Student: The target is the toxin YoeB from Shigella flexneri, and the site combines an acidic helix, a largely hydrophobic patch of strands and the neighbouring loops. The binder is a nanobody, numbered sequentially along its chain rather than by an antibody scheme.

Target sequence: MKLIWSEESWDDYLYWQETDKRIVKKINELIKDTRRTPFEGKGKPEPLKHNLSGFWSRRITEEHRLVYAVTDDSLLIAACRYHY

Starting nanobody: EVQLVESGGGLVQPGGSLRLSCAASGFTISHHDMSWVRQAPGKGLEWIGRINRRGRTYYNPSLESLVTISRDNSKNTLYLQMNSLRAEDTATYYCARTLKFLFEDSTRIYIGVWGQGTTVTVSS

Modelled complex:
Amino acid sequence: MKLIWSEESWDDYLYWQETDKRIVKKINELIKDTRRTPFEGKGKPEPLKHNLSGFWSRRITEEHRLVYAVTDDSLLIAACRYHY
Amino acid sequence: EVQLVESGGGLVQPGGSLRLSCAASGFTISHHDMSWVRQAPGKGLEWIGRINRRGRTYYNPSLESLVTISRDNSKNTLYLQMNSLRAEDTATYYCARTLKFLFEDSTRIYIGVWGQGTTVTVSS
């Protein structure tokens, strides 16, 4: 399963690399869990409503979410800072 | 509850200028990539440009000299300034919250939230 970052999510990830490596570790843990079980598990996975059909959210912190979608061969990371 | 509402469209003379507005509610506009797109009567969608979270703008090369995208974070509002308008610029203009993914063989843009659009007519 390929891991594909949007321009937005890669900028988020680099932001966390520079500011809070504990958040990076949490993001990595959530990505690993998502690859194993895309729609259940850590971070209370929930589908996004309204706007991004097929995208899901897992909680990083109170303020921040991992937003992602799963295709046949890829995990798309849409955002990992702020929430939808 | 998440909404985008465009305004500022209308009838304008050739060579004229217009500034379109897009008011966002239910989310913070500066936290997302935002785009302007348009659709001329009987044609497909044409991407005009976008502004990313950092405020950097990107434009369709064919329109770059005619348009400017900006935002006012205190008003949670996106703008499209259009100059030197021509009849071919007649269209419905939409703002949208967008995500851009770069794949090995393609670029994909996902559109999550659209406004209702505002119509611009360029006619004498």
């Amino acid at each position: 399963m390929k891991l594909i970052w949007s321009e937005e999510s890669w900028d988020d990830y680099l932001y966390w690399q520079e500011t809070d490596k504990r958040i990076v570790k949490k993001i990595n843990e959530l990505i690993k869990d998502t690859r194993r079980t895309p729609f259940e598990g850590k971070g209370k996975p929930e589908p996004l409503k309204h706007n991004l059909s097929g995208f899901w959210s897992r909680r990083i912190t109170e303020e921040h979410r991992l937003v992602y979608a799963v295709t046949d061969d890829s995990l798309l990371i849409a955002a990992c800072r702020y929430h939808y | 509850e998440v909404q985008l509402v465009e305004s500022g469209g209308g009838l304008v003379q050739p060579g004229g200028s217009l500034r379109l507005s897009c008011a966002a509610s239910g989310f913070t506009i500066s936290h997302h990539d935002m785009s302007w797109v348009r659709q001329a009567p009987g044609k497909g969608l044409e991407w005009i440009g976008r502004i990313n979270r950092r405020g950097r703008t990107y434009y369709n090369p064919s329109l770059e000299s005619l348009v400017t995208i900006s935002r006012d974070n205190s008003k949670n509002t996106l703008y499209l300034q259009m100059n030197s308008l021509r009849a071919e610029d007649t269209a419905t203009y939409y703002c949208a919250r967008t995500l851009k993914f770069l794949f090995e063989d393609s670029t994909r843009i996902y559109i999550g939230v659209w406004g209702q659009g505002t119509t611009v007519t360029v006619s004498s």

Tutor: Every structure and binding effect we discuss is a prediction, with no measurement behind it.

Student: What happens with H31N and H32F in the nanobody's CDR1? His31 rests against the target's Tyr82, while His32 only grazes its Glu8 and Tyr84.

Tutor: This variant ranks worse, so the start remains our baseline, the best design so far. Asn31 adds a hydrogen bond to target Tyr82, and Phe32 lies against target Tyr82, His83 and Tyr84. However, binder Leu99 loses its packing with target Leu52 and Phe55, which may outweigh those gains.

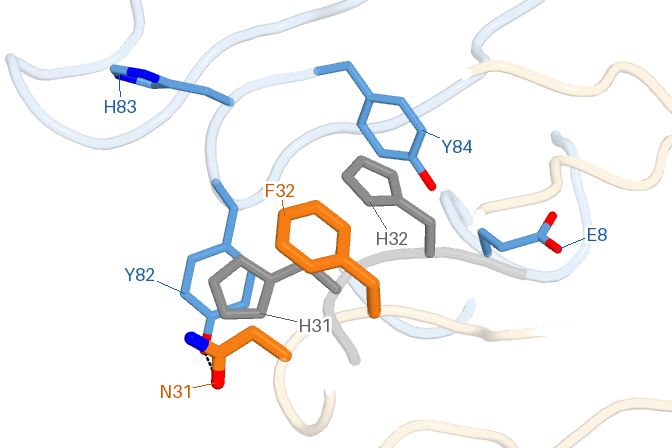
H31N and H32F beside target Glu8, Tyr82, His83 and Tyr84, with old side chains gray, new ones orange and target residues blue. Only one of the repeated predictions is pictured each time, with dashes for its possible hydrogen bonds; the text follows the consensus of the predictions, so the two can differ.

Student: And K100Y in CDR3? Lys100 hardly reaches target Ser6 and Glu7.

Tutor: It ranks about the same and is not kept. Tyr100 merely brushes target Ser6, so probably neither side chain contributes much in this setting.

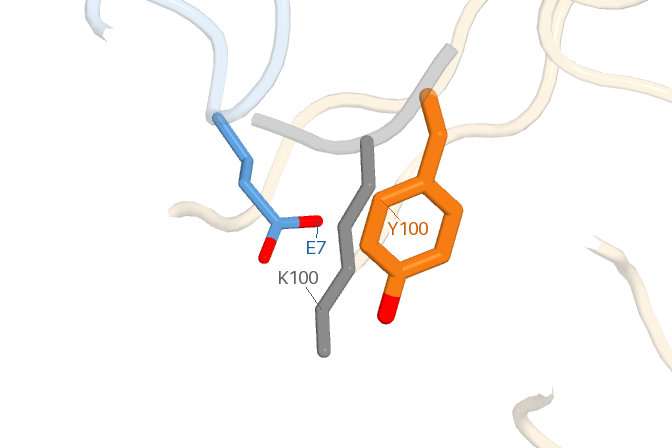
K100Y beside target Glu7.

Student: In CDR2, Arg50 forms a salt bridge with target Glu7. What does R50K do?

Tutor: The modelled interaction gets stronger, making this the new baseline. Lys50 bridges to both Glu7 and Glu8 on the target helix, and the backbone of binder Lys100 gains a hydrogen bond to that Glu8. The charge is unchanged, so lysine's compact tip may simply fit better between the two carboxylates.

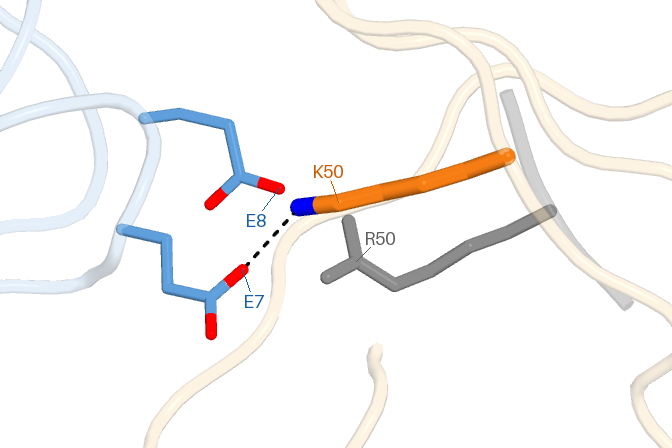
R50K with target Glu7 and Glu8.

Student: What about T98K in CDR3, where Thr98 only skims target Glu8?

Tutor: It is a far poorer predicted binder, so Thr98 stays. Lys98 finds no stable partner, the nanobody shifts on the target, and binder Lys50 loses its bridge to target Glu7. There is probably no room here for a long side chain, even a positive one near an acidic surface.

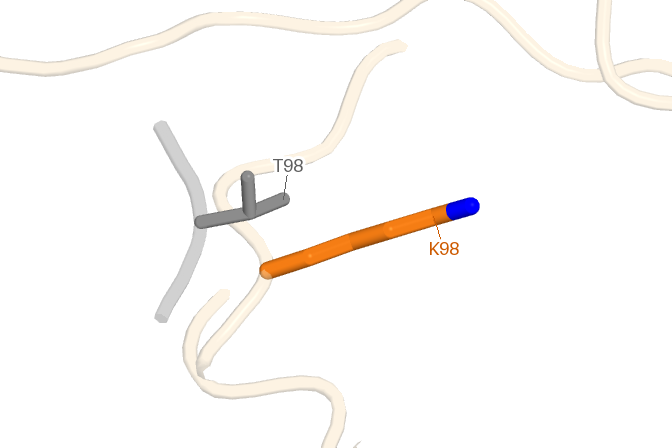
T98K, with no target residue near enough to draw.

Student: Tyr110 in CDR3 leans on target Phe55. How does Y110E fare?

Tutor: It ranks far worse and is dropped. Glu110 gives up that packing and makes only glancing contact with target Leu52. A carboxylate is costly to remove from water, which likely makes it a poor replacement for a ring on this hydrophobic patch.

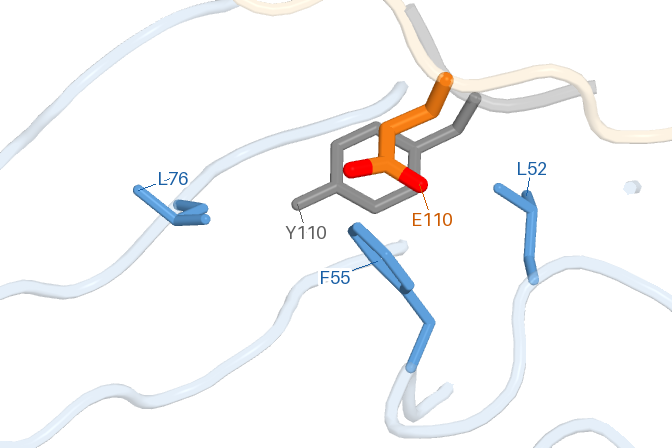
Y110E near target Leu52, Phe55 and Leu76.

Student: And R97L? Arg97, in CDR3, lies against target Tyr84.

Tutor: That is expected to reduce affinity, so Arg97 remains. Leu97 still meets the tyrosine, but binder Leu99 loses contact with target Glu8 and Ala78. Arginine may suit the aromatic ring better, or help hold CDR3 in shape.

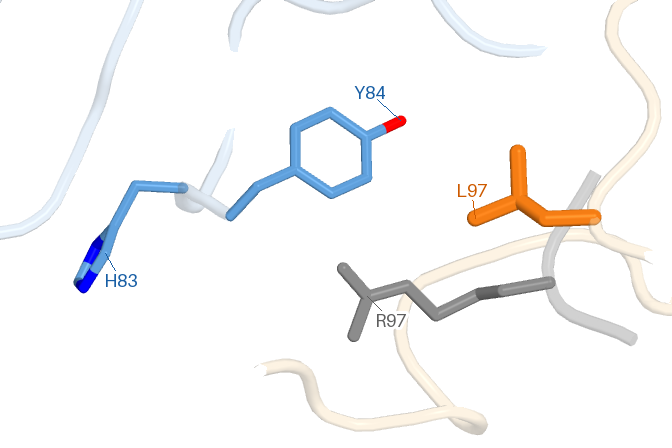
R97L beside target His83 and Tyr84.

Student: Suppose we combine H31N, L99I and K100H. His31 touches target Tyr82, and Leu99 touches target Glu8, Leu52 and Ala78. Lys100 now has backbone hydrogen bonds to target Glu7 and Glu8, plus packing and a salt bridge with Glu7.

Tutor: The modelled interaction is essentially unchanged, and so the baseline stands. Asn31 hydrogen-bonds to target Tyr82, Ile99 also reaches target Tyr84, and His100 trades the salt bridge for another hydrogen bond to target Glu8. Binder Phe101 and Phe103 each lose some packing, so gains and losses may cancel.

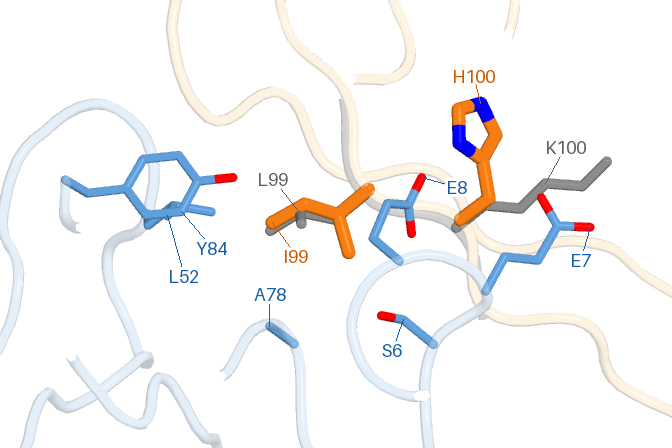
L99I and K100H among target Ser6, Glu7, Glu8, Leu52, Ala78 and Tyr84.

Student: Gly112 in CDR3 hydrogen-bonds through its backbone to target Asn51. What comes of G112T?

Tutor: The variant ranks worse and is set aside. Thr112 keeps that bond and adds packing with target Leu52, but elsewhere binder Asp33 approaches target Glu7 and binder Arg53 approaches target Arg81. These like-charge pairings might be the cost, although other charge contacts improve, leaving the cause uncertain.

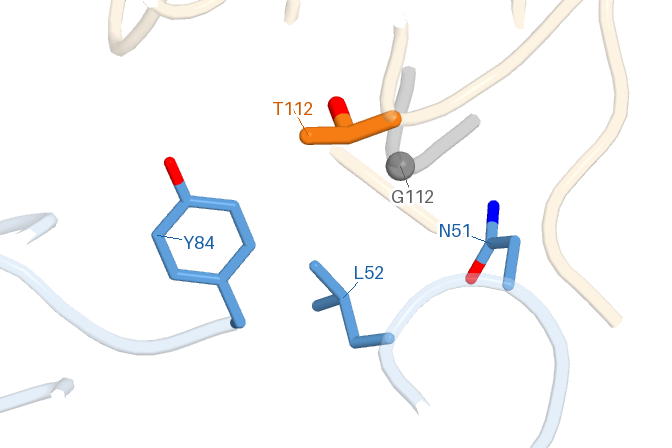
G112T with target Asn51, Leu52 and Tyr84.

Student: What about H31N, H32F and L99I together? His31 sits on target Tyr82, His32 scarcely meets target His83, and Leu99 contacts target Glu8, Leu52 and Ala78.

Tutor: This is a better predicted binder, and all three substitutions enter the baseline. Asn31 hydrogen-bonds to target Tyr82, Phe32 packs against the same ring, and Ile99 exchanges target Glu8 for Tyr84. Fuller coverage of the two tyrosines probably helps, but no single substitution can take the credit. The CDR1 pair ranks worse on the starting design, so its value may depend on binder Ile99 or Lys50.

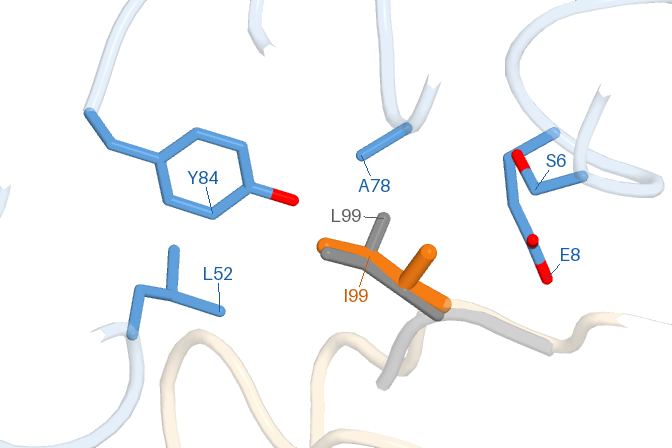
L99I among target Ser6, Glu8, Leu52, Ala78 and Tyr84.

Student: How do D33S and R53Q do? Asp33 in CDR1 sits near target Glu8 and Asp11. Arg53 in CDR2 bridges to target Asp12, bonds to the backbone of target Glu8 and lies near target Arg81.

Tutor: The pair ranks slightly better and is carried forward. Ser33 and Gln53 touch the helix only lightly, while binder Lys50 picks up a bridge to target Glu8. Relief from like-charge repulsion plausibly just outweighs the loss of arginine's bonds.

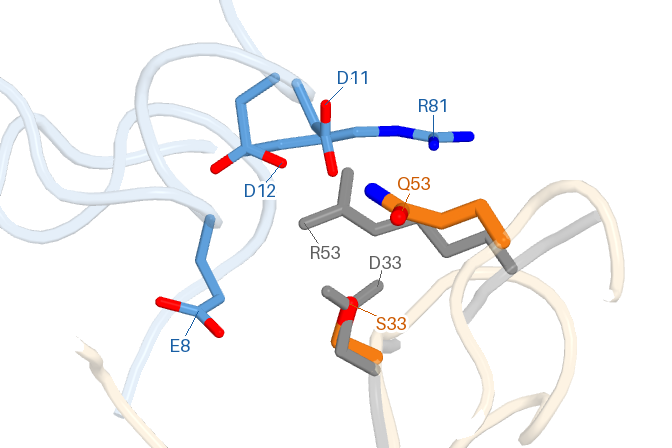
D33S and R53Q near target Glu8, Asp11, Asp12 and Arg81.

Student: And R56N with K100L? Arg56 in CDR2 has no lasting target contact. Lys100 rests on target Glu7 and makes backbone bonds to it and to Glu8.

Tutor: The modelled interaction gets weaker, and neither is kept. Asn56 also lacks a partner, and Leu100 preserves the local contacts, but binder Lys50 loses its bridge to target Glu7. Removing two positive charges may lessen attraction to the acidic helix.

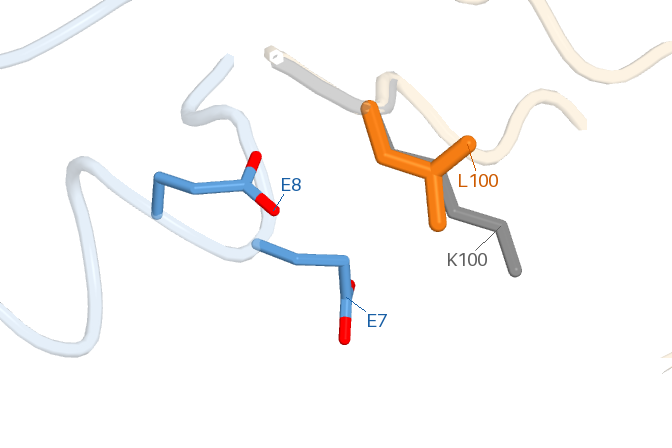
K100L beside target Glu7 and Glu8.

Student: Phe101 in CDR3 nestles among target Ile4, Trp5, Ser6, Phe55, Leu76, Ile77 and Ala78. What does F101Y change?

Tutor: Predicted affinity stays about level, and Phe101 is retained. Tyr101 hydrogen-bonds to the backbone of target Ile77 and Ala78 but loses packing with Phe55 and Ala78, apparently an even trade.

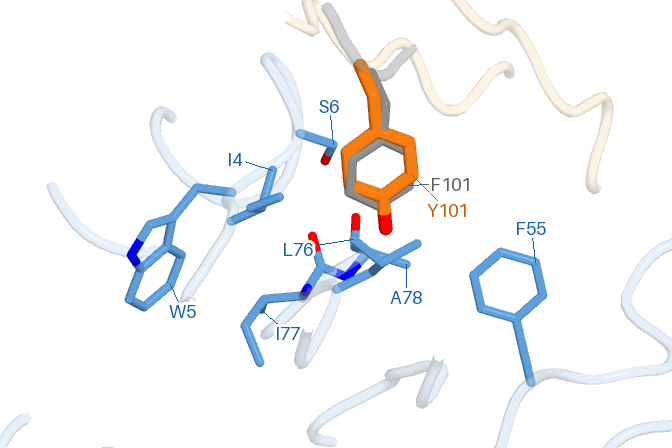
F101Y among target Ile4, Trp5, Ser6, Phe55, Leu76, Ile77 and Ala78.

Student: What about K100L alone, with Lys100 contacting target Glu7 and Glu8 as before?

Tutor: It ranks worse, so lysine stays. Leu100 holds the same contacts, yet the bridge from binder Lys50 to target Glu7 disappears again. R56N is therefore not needed for the decline, and position 100 seems to influence a neighbouring salt bridge.

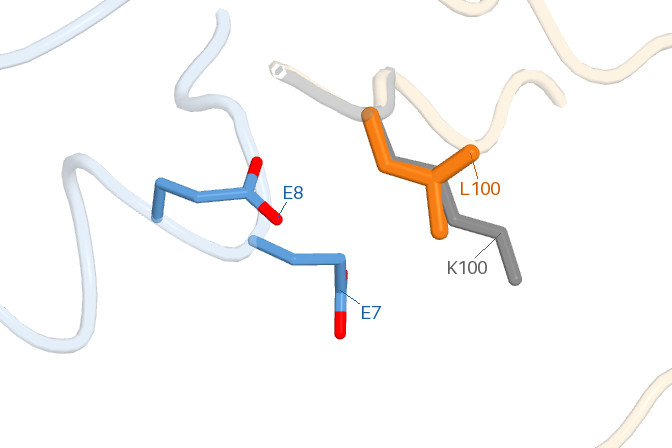
K100L with target Glu7 and Glu8.

Student: How does G112T fare on the present baseline, where Gly112 just brushes target Asn51, Leu52 and Tyr84?

Tutor: Here it is expected to enhance affinity, and it joins the baseline. Thr112 makes a backbone hydrogen bond to target Asn51 and packs against Leu52 and Tyr84, and binder Phe32 reaches that tyrosine too. The intervening substitutions may have positioned the loops to accommodate threonine. The same substitution can have opposite effects in different backgrounds.

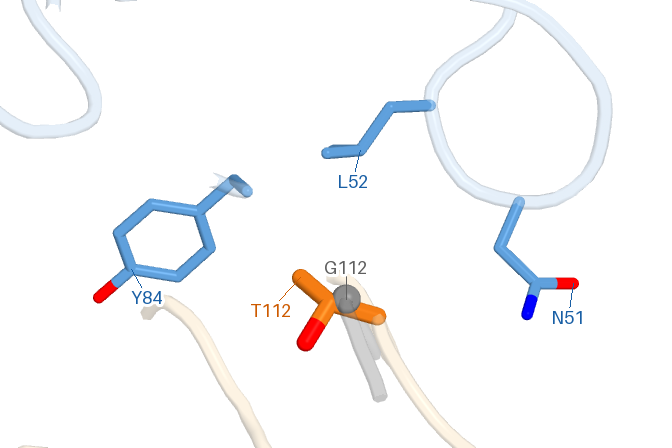
G112T beside target Asn51, Leu52 and Tyr84.

Student: Then L102K with T112I? Leu102 in CDR3 lies against target Glu7, and Thr112 has the contacts you just described.

Tutor: That gives a poorer predicted binder, and both are dropped. Lys102 gains a salt bridge to target Glu7, and Ile112 keeps threonine's contacts. However, binder Phe32, Ser33 and Gln53 lose contacts with target Tyr84, Glu8 and Asp12, respectively. Either substitution could be disturbing the other loops.

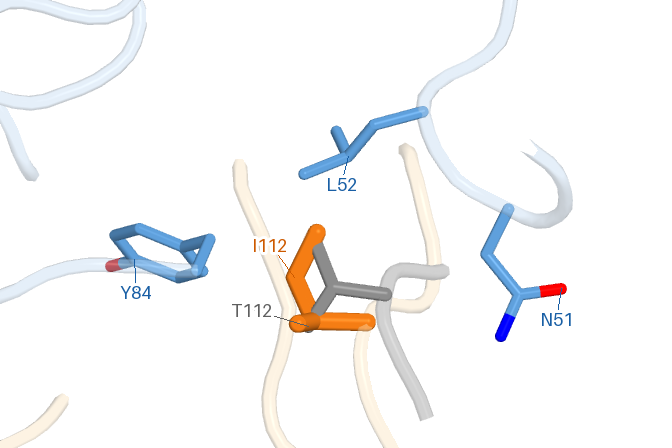
T112I near target Asn51, Leu52 and Tyr84.

Student: Binder Gln53 hydrogen-bonds to target Asp12. What about Q53N?

Tutor: The ranking hardly moves, so Gln53 remains. The shorter Asn53 only grazes target Asp12 and Arg81, but binder Asn52 gains a hydrogen bond to target Asp11, which may compensate.

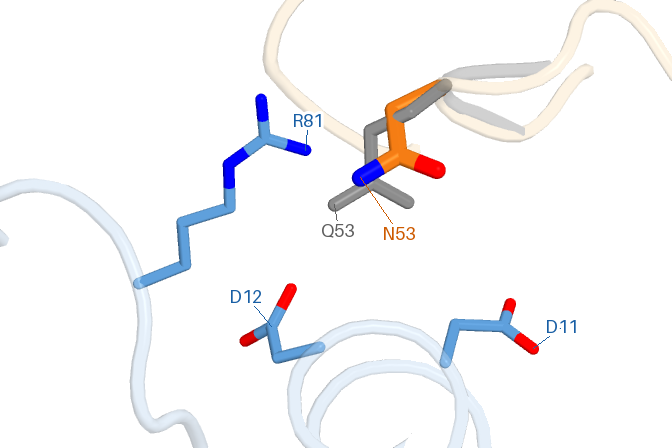
Q53N with target Asp11, Asp12 and Arg81.

Student: And K50R with K100Y? Lys50 bridges to target Glu7 and Glu8, and Lys100 bonds to both through its backbone.

Tutor: The modelled interaction weakens, and both lysines stay. Tyr100 preserves the backbone bonds, but Arg50 bridges only to target Glu7, and some CDR3 packing is lost. This fits the earlier preference for Lys50, although the two effects are not separated here.

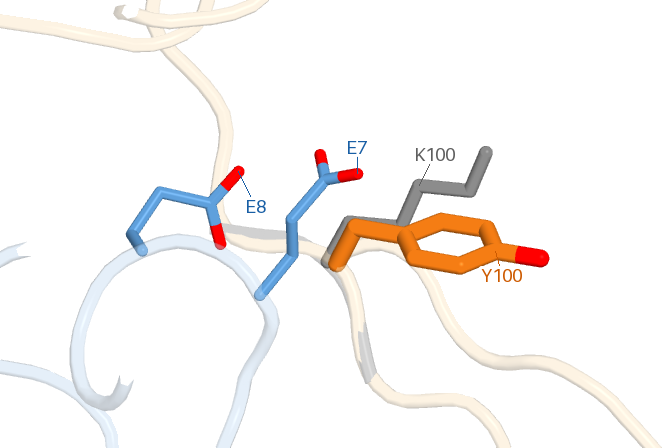
K100Y beside target Glu7 and Glu8.

Student: What does K100L do now that binder Thr112 is present? Lys100 still contacts target Glu7 and Glu8.

Tutor: It again ranks worse and is left out. Leu100 retains the local contacts and binder Arg54 gains a bridge to target Glu18, but binder Lys50 loses its bridge to target Glu7. That recurring loss is the likeliest explanation.

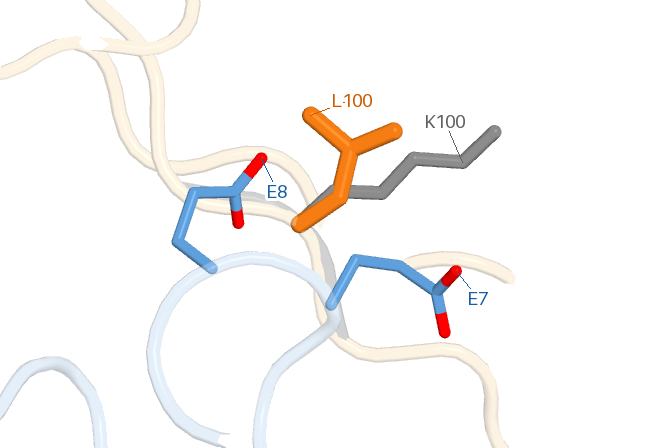
K100L near target Glu7 and Glu8.

Student: What about Q53R, K100L and L102D together? Gln53 bonds to target Asp12, Lys100 to target Glu7 and Glu8, and Leu102 rests on that Glu7.

Tutor: They are expected to reduce affinity sharply, so the baseline holds. Arg53 bridges to target Asp12, but Leu100 loses the backbone bonds, Asp102 scarcely touches the target, and binder Asn31 and Phe32 come away from target Tyr82. Removing a positive charge and adding a negative one beside target Glu7 may unsettle the interface, though the blame cannot be divided.

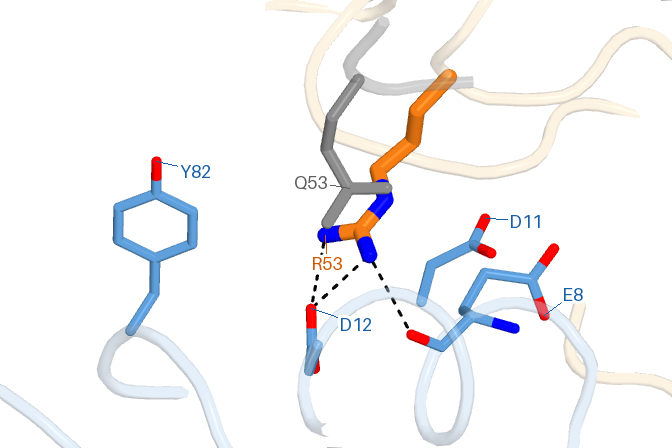
Q53R with target Glu8, Asp11, Asp12 and Tyr82.

Student: Which design comes out best overall?

Tutor: The one carrying H31N, H32F, D33S, R50K, R53Q, L99I and G112T. It ranks far better than the start, and its interface is predicted with confidence.

Its sequence: EVQLVESGGGLVQPGGSLRLSCAASGFTISNFSMSWVRQAPGKGLEWIGKINQRGRTYYNPSLESLVTISRDNSKNTLYLQMNSLRAEDTATYYCARTIKFLFEDSTRIYITVWGQGTTVTVSS

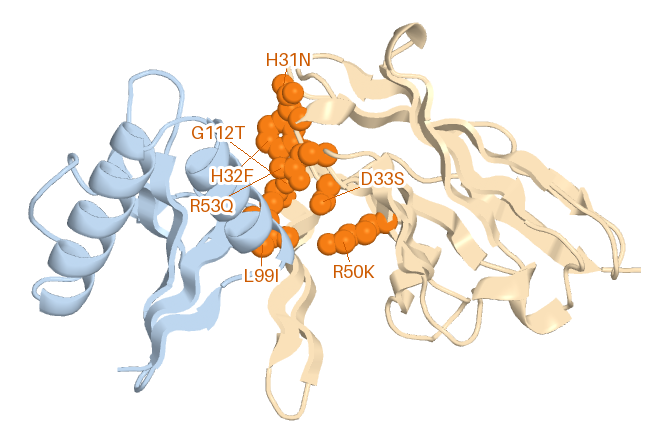
The whole final complex, with the target pale blue, the binder pale orange and side chains that differ from the start as orange spheres.

Student: So what does this target want from a binder?

Tutor: Against the target's strands, the predictions favor aromatic side chains at binder positions 101, 103 and 110, although Phe103 is never varied. Around target Tyr82 and Tyr84, they favor close packing from binder Asn31, Phe32, Arg97, Ile99 and Thr112, with a hydrogen bond from Asn31. Several of these appear to help only in combination.

Along the acidic helix, they favor well-placed positive charge, with binder Lys50 bridging target Glu7 and Glu8, and binder Arg54 pairing with target Asp11. Binder Lys100 supplies backbone bonds there, and the neutral, polar pair Ser33 and Gln53 has a slight edge over the charged originals.

In the binder, the predictions argue against glutamate at 110, a long lysine at 98, and leucine at 97 or 100. They also suggest judging any new contact by what it costs across the rest of the interface.